Interviewer: The binder covers a surface of helices and an acidic loop on the putative sporulation transcription regulator WhiA from Actinomycetes. It is an antibody Fv, with heavy (HC) and light (LC) chains each numbered sequentially.

The target sequence is: MQRALEILGDDVPDHLRVAGDLRMAHKQASLEELGALAQPPMTKDAVAGRIRRLLAMADKRAGELGVPDTEAVISADLLDD

The starting binder is: VH: QVQLVQSGAEVKKPGSSVKVSCKASGGILSRLVISWVRQAPGQGLEWMGWIISSLDKTNYAQKFQGRVIITADESSNTAYMELNSLKSEDTAVYYCAKLKRDTDSDEPSTFQMILDIWGQGTMVTVSS VL: DIVLTQTPLSLPVSLGDQASISCRSSQSLLDSDGDNYLHWYLQKPGQSPKLLIYKASNRESGVPDRFSGSGSGTDFTLKISRVEAEDLGVYFCSQSISWSSITFGAGTKLELK

Structure prediction before any mutation:
Amino acid sequence: MQRALEILGDDVPDHLRVAGDLRMAHKQASLEELGALAQPPMTKDAVAGRIRRLLAMADKRAGELGVPDTEAVISADLLDD
Amino acid sequence: QVQLVQSGAEVKKPGSSVKVSCKASGGILSRLVISWVRQAPGQGLEWMGWIISSLDKTNYAQKFQGRVIITADESSNTAYMELNSLKSEDTAVYYCAKLKRDTDSDEPSTFQMILDIWGQGTMVTVSS
Amino acid sequence: DIVLTQTPLSLPVSLGDQASISCRSSQSLLDSDGDNYLHWYLQKPGQSPKLLIYKASNRESGVPDRFSGSGSGTDFTLKISRVEAEDLGVYFCSQSISWSSITFGAGTKLELK
């Protein structure tokens, strides 16, 4: 997640940025725990979808810029219970 | 709302260098893409380059390659453009501007240089 | 480099007139994603440029609906349905289809007769 936020900065929809920031604040949380921590609360599937979109945006941007993408780092961003 | 506040006007001699600052107010520079654009008196706009400070990534227009250096200082939330070996034709207003956020879609989008917020401009006069 | 040719270079108007400004590109600005990477900026006297229209036809937030952009590929138009005093200044088109080679048109000065 940190790499994705470095690549995109503010160039991302707010609701996706919020999901990324939430994961950064709770690196060890399961997706269900993460959804419960959101304001308003959301399902694990909803938060997982936002995280996947954020990572996909970042990886497309990284390819365009010729920089390492999010897959260059081992990540628990989509950690499930 | 992000605002870009630039350093004051400068008068320089040919062969010298100028370094213009661009402070991001109400935002975090490491989350922005900053472009530099100049405008000679009574002339059009000319893109010089951009920086993504979080990635330590710069890109320069071919015309300025080798003369322009774009940097950022995240601790002061300030971007810089340095232009070396100044000539009288470098007399211009120098603008910094930030990349527009893509807030309209969840789909991965192509990187685009759309500049939505501009600094007030810095006049640089090169004369003997 | 992609050359943008604006016509006219000067457009004298009366307040309330319709105004139309053309931008022609030496290469297609239509990307494979279906978007045209042509943008319009207004620079009022003594001010920095301001974004009006992005991707040919999208109005930036706070831009009045009397401004409209159209066109695709190589030919683009900015229209002002009823010119107001605050609309006076220089209009620039810009292309970003190659983010490593951004270019601008020479500008069109919208001024009172």

How do they meet?

Designer: HC CDR3 reaches from the target's Asp10–Asp11 loop to the helix running from Arg53 to Leu65. HC CDR1 touches that loop, HC CDR2 meets target Glu6, Ile7 and Leu65, and LC Trp99 also rests on Leu65. All structures here, and all verdicts on binding, are computed rather than measured. Each mutant is compared with the parent sequence, the best design so far.

Interviewer: What happens with HC p.Arg101Glu and p.Thr110Leu together?

Designer: The mutant is a far poorer predicted binder, with no reliable pose. HC Arg101 had a salt bridge to target Asp14 and hydrogen bonds to the Asp10 and Val12 backbone, whereas HC Thr110 only grazed the target. Glutamate facing acidic residues is the likelier culprit, though the substitutions are not separated.

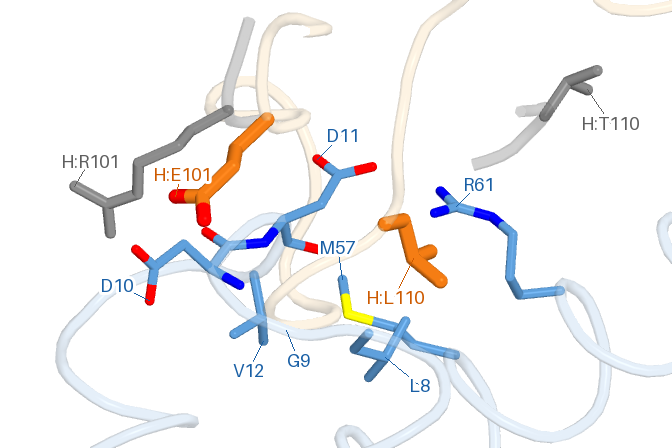
HC p.Arg101Glu and p.Thr110Leu are overlaid on the parent pose near target Asp10, Asp11 and Arg61, with old side chains gray, new ones orange and target residues blue. Only one of the repeated predictions is pictured each time, with dashes for its possible hydrogen bonds; some don't hold up in repeat predictions, and the text doesn't count them.

Interviewer: And HC p.Lys57Pro with p.Ser105Phe?

Designer: These are predicted to diminish binding greatly, leaving no dependable placement. HC Lys57 hydrogen-bonded to the target Leu65 backbone, which proline's side chain cannot do. HC Ser105 skimmed target Pro13 and Met57, where phenylalanine may be too bulky. Either could be responsible.

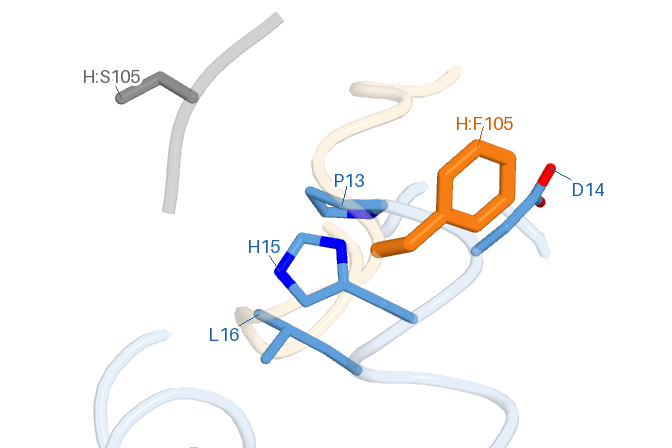
HC p.Ser105Phe is overlaid on the parent pose beside target Pro13, Asp14 and His15.

Interviewer: What about HC p.Ser109Asn alone?

Designer: It is computed to be strongly unfavorable in this parent sequence. The serine only brushed target Lys60, Arg61 and Glu64, and the mutant has no trustworthy pose, so the contacts offer no explanation.

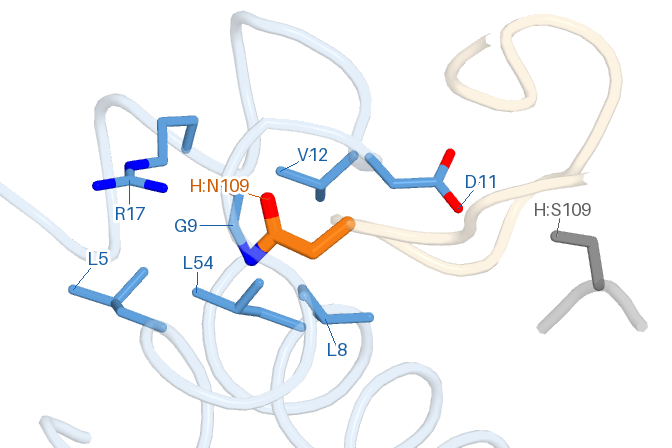
HC p.Ser109Asn is overlaid on the parent pose, with target Leu8, Asp11 and Val12 drawn.

Interviewer: How does HC p.Thr103Ile fare?

Designer: Predicted binding is about the same. Threonine grazed target Val12 and Pro13, and the more hydrophobic isoleucine settles against Pro13. HC Asp106 gains contact with target Leu16, while HC Arg31 loses it with target Arg17. Threonine stays.

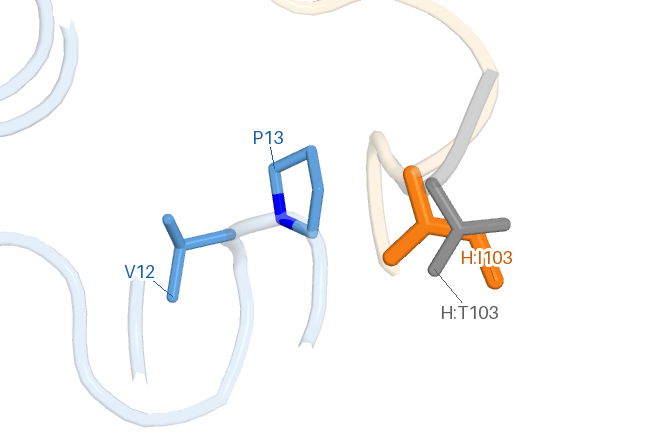
HC p.Thr103Ile is shown with target Val12 and Pro13.

Interviewer: And HC p.Pro108Trp?

Designer: That mutant is predicted to bind much worse and has no reliable pose. Proline nestled against target Ala56, Met57 and Lys60. Tryptophan probably overfills that spot and removes a restraint on the loop's shape.

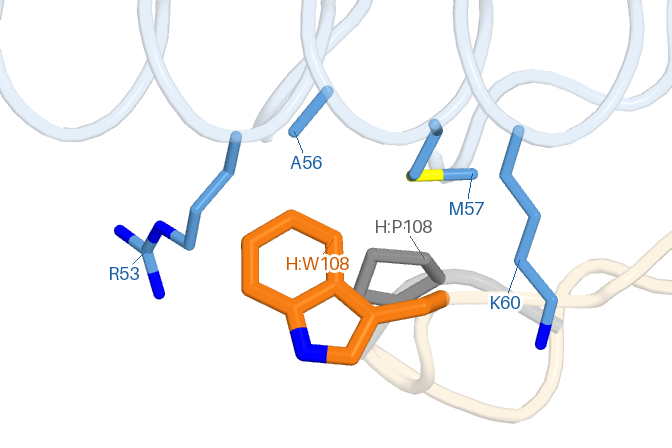
HC p.Pro108Trp is shown with target Arg53, Ala56, Met57 and Lys60.

Interviewer: What does HC p.Thr110Lys do?

Designer: It is computed to be roughly neutral and is not kept. Threonine skimmed target Lys60 and Glu64, and lysine skims Arg61 and Glu64 without forming a salt bridge. HC Pro108 also loses contact with target Ala56.

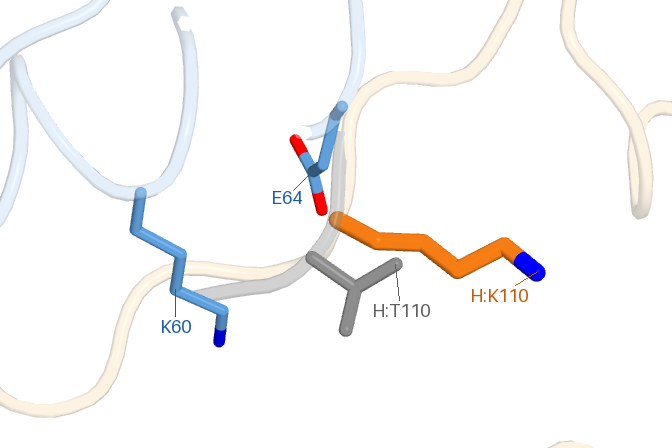
HC p.Thr110Lys is shown with target Lys60 and Glu64.

Interviewer: And HC p.Lys100His?

Designer: Predicted binding is far worse, with no settled pose. Lysine hardly touched target Asp11, so direct contacts explain little. Its charge or its support of the loop may matter.

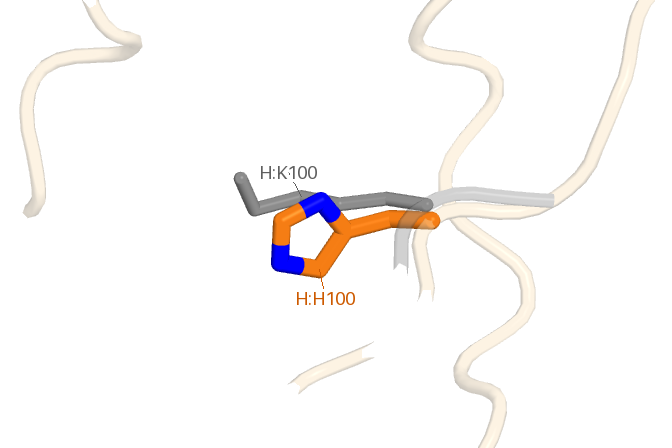
HC p.Lys100His is overlaid on the parent pose, with no target residue close enough to draw.

Interviewer: What about HC p.Leu32Ile with p.Asp102Asn?

Designer: This is a better predicted binder and becomes the parent sequence. HC residue 32 still grazes target Asp10, HC residue 102 keeps its backbone hydrogen bond to target Asp11, and HC Asp106 gains contact with target Leu16. Removing a negative charge beside Asp11 plausibly eases repulsion, but neither substitution can be credited alone.

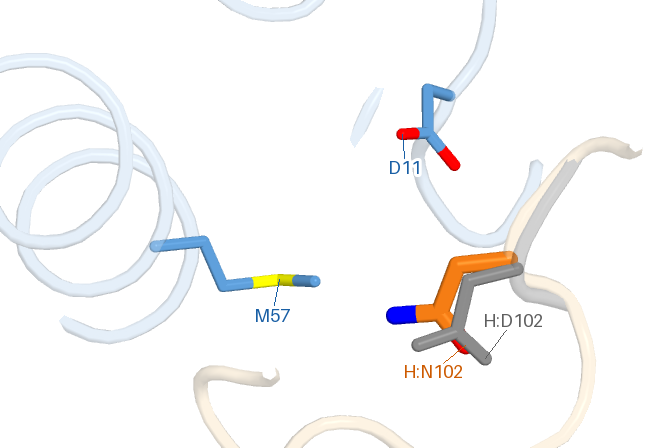
HC p.Asp102Asn is shown with target Asp11 and Met57.

Interviewer: And HC p.Leu99Lys?

Designer: It is predicted to boost binding and is carried forward. Leucine had no stable target contact, while lysine forms a salt bridge with target Asp11, the likely source of the gain. HC Thr103 now meets target Val12, and new hydrogen bonds link the HC Ser109 backbone to target Lys60 and LC Trp99 to the target Glu64 backbone. HC Arg31 stops packing against target Asp10.

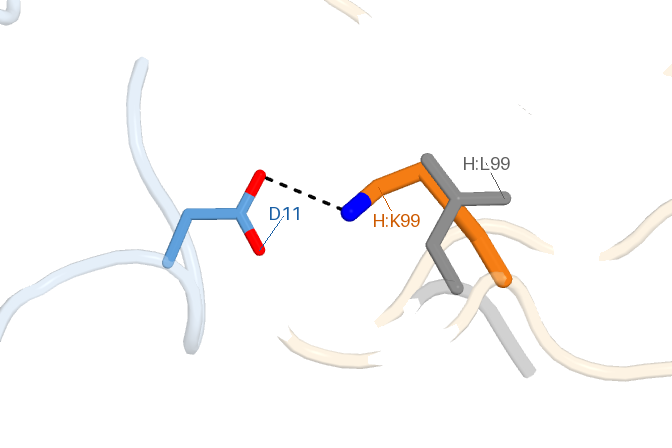
HC p.Leu99Lys is shown with target Asp11.

Interviewer: How about HC p.Leu55Thr with p.Asn102Arg?

Designer: The pair is computed to be highly unfavorable, and no convincing pose remains. HC Leu55 lay against target Glu6 and Ile7, and threonine offers less hydrophobic surface. HC Asn102 bonded through its backbone to target Asp11, where arginine suits the charge but might not fit. The blame cannot be divided.

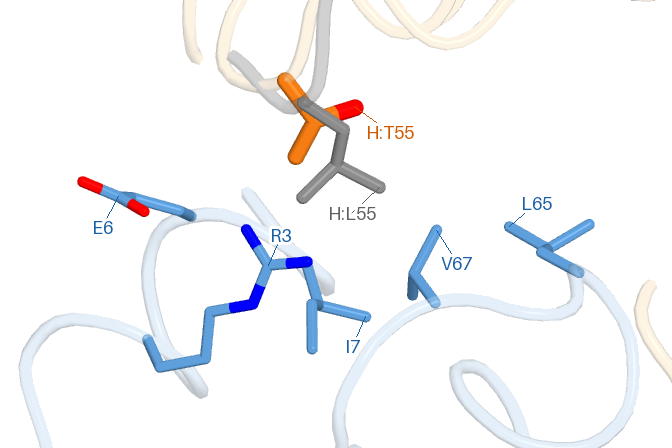
HC p.Leu55Thr is shown with target Glu6, Ile7 and Leu65.

Interviewer: What does LC p.Trp99Ile do?

Designer: The mutant is predicted to bind better and becomes the parent sequence. Isoleucine keeps tryptophan's contact with target Leu65 but gives up its hydrogen bond to the Glu64 backbone. HC Ile52 now presses on target Leu65, HC Asp106 meets target Arg53, and HC Thr110 hydrogen-bonds to target Lys60. Removing the bulky ring may let the HC loops seat better.

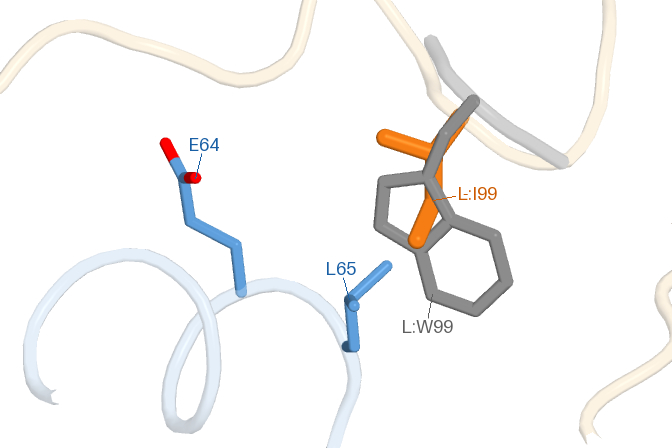
LC p.Trp99Ile is shown with target Glu64 and Leu65.

Interviewer: And LC p.Glu60Ala?

Designer: Predicted binding is essentially unchanged. Neither side chain makes a lasting target contact from this CDR2 position, so glutamate stays.

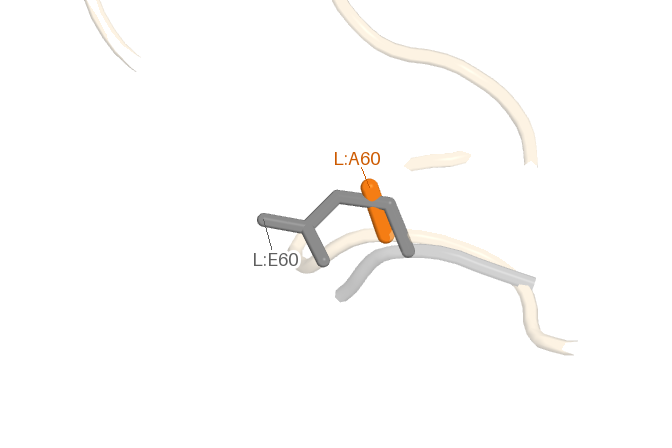
LC p.Glu60Ala is shown with no target residue close enough to draw.

Interviewer: What about HC p.Leu55Thr with p.Thr103Lys?

Designer: That is a poorer predicted binder. HC Thr55 keeps contact with target Glu6 but loses Ile7. HC Lys103 only skims target Val12 and Pro13, where threonine had come to rest on Pro13. HC Arg31 regains packing with target Asp10. Both mutants carrying HC Thr55 lose ground, which suggests leucine matters, though each has a second substitution.

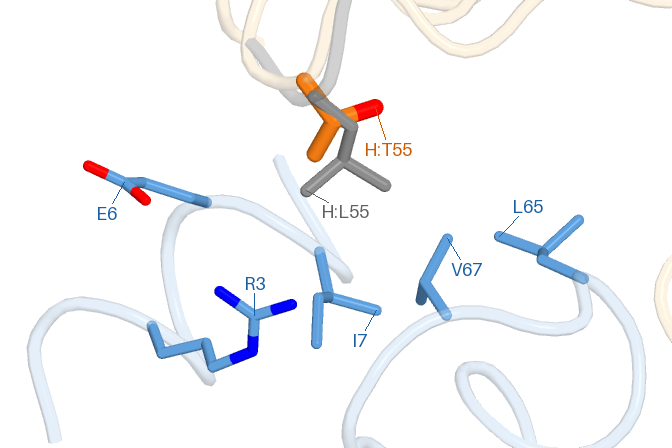
HC p.Leu55Thr is shown with target Arg3, Glu6 and Ile7.

Interviewer: And HC p.Arg31Leu?

Designer: It makes little predicted difference and is not adopted. Leucine keeps the contact with target Gly9 and the backbone-to-backbone hydrogen bond with Asp10. It loses both the packing and the like-charge clash with target Arg17, and these may cancel.

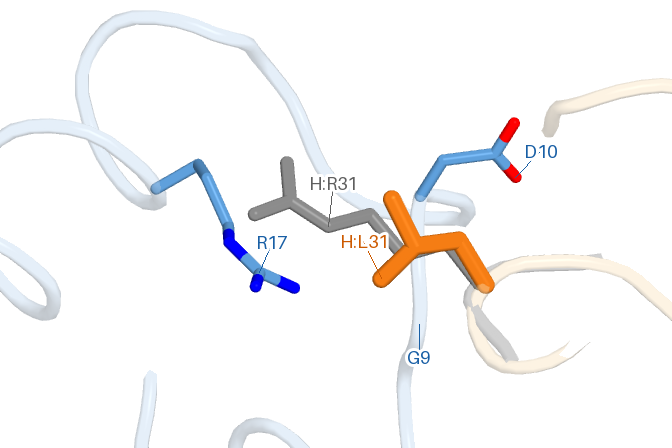
HC p.Arg31Leu is shown with target Gly9, Asp10 and Arg17.

Interviewer: What happens with HC p.Ser109Asn and LC p.Ile99Lys together?

Designer: They are predicted to boost binding, and both carry forward. Where serine made only glancing contacts in this parent sequence, HC Asn109 hydrogen-bonds to target Arg61 and, through its backbone, to Lys60. LC residue 99 shifts from target Leu65 to Glu64, an acidic neighbor that should suit lysine. HC Arg101 adds contact with target Asp11. The same asparagine fared badly in the starting binder, so its effect seems to depend on its surroundings, and neither substitution earns sole credit.

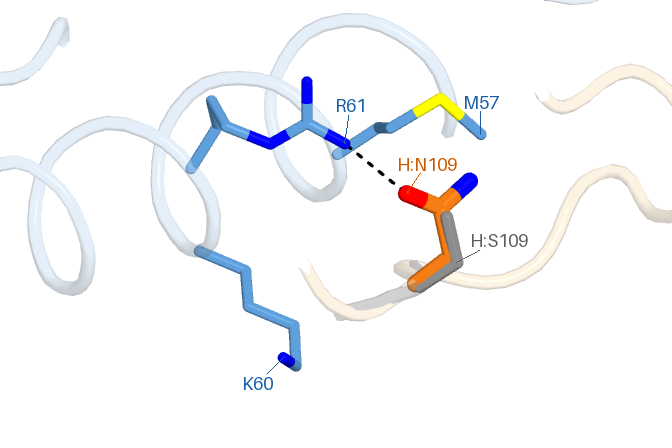
HC p.Ser109Asn is shown with target Met57, Lys60 and Arg61.

Interviewer: And HC p.Ser105Met with p.Glu107Lys?

Designer: Predicted binding stays about level, so neither is kept. Both original residues only grazed the target in this parent sequence. HC Met105 lies against target Asp11 and Met57, and both new residues hydrogen-bond to target Lys60 through their backbones. Other contacts appear, including HC Lys57 with target Val67, but HC Trp50 loses target Leu65, HC Arg31 loses target Arg17, and HC Arg101 loses target Asp11. The gains and losses seem to offset.

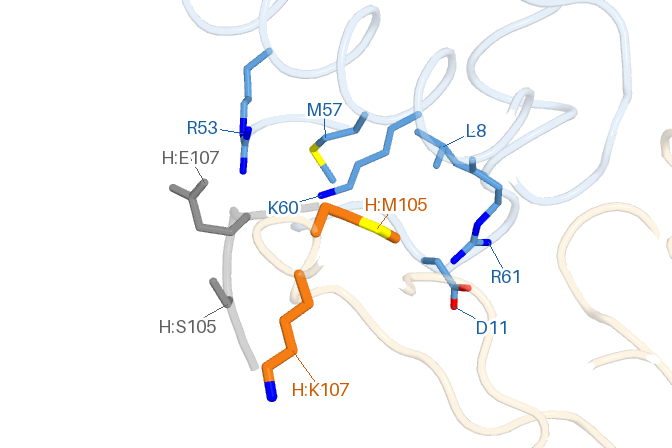
HC p.Ser105Met and p.Glu107Lys are shown near target Asp11, Met57 and Lys60, with the parent overlaid on the new pose.

Interviewer: Which design comes out best overall?

Designer: The one carrying HC p.Leu32Ile, p.Leu99Lys, p.Asp102Asn and p.Ser109Asn, plus LC p.Trp99Lys, reached by way of isoleucine. It is a far better predicted binder than the start, with a confidently modelled interface.

Its sequence is: VH: QVQLVQSGAEVKKPGSSVKVSCKASGGILSRIVISWVRQAPGQGLEWMGWIISSLDKTNYAQKFQGRVIITADESSNTAYMELNSLKSEDTAVYYCAKKKRNTDSDEPNTFQMILDIWGQGTMVTVSS VL: DIVLTQTPLSLPVSLGDQASISCRSSQSLLDSDGDNYLHWYLQKPGQSPKLLIYKASNRESGVPDRFSGSGSGTDFTLKISRVEAEDLGVYFCSQSISKSSITFGAGTKLELK

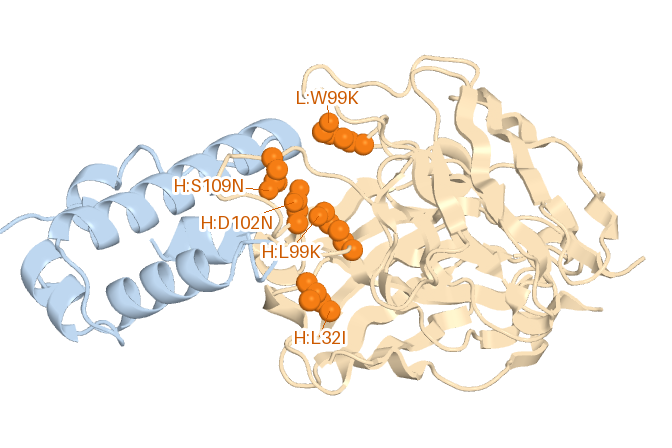
The whole final complex shows the target in pale blue, the binder in pale orange and side chains differing from the start as orange spheres.

Interviewer: So what does this target want from a binder?

Designer: At the target's acidic loop, the predictions favor well-placed positive charge: HC Lys99 on Asp11 and HC Arg101 on Asp14, with neutral HC Asn102 alongside and HC Lys100 retained. Along the target's Arg53–Leu65 helix, they favor acidic HC Asp106 at Arg53, compact HC Pro108, and polar HC Asn109 and Thr110 at Arg61 and Lys60, with the asparagine favored only in its final setting. Hydrophobic HC Trp50, Ile52 and Phe111 cover target Leu65, HC Leu55 covers target Ile7, and LC residue 99 does better with something slimmer than tryptophan.

The predictions argue against tryptophan at HC 108 and histidine at HC 100. Less certainly, since these come only in pairs, they disfavor glutamate at HC 101, threonine at HC 55, proline at HC 57 and arginine at HC 102.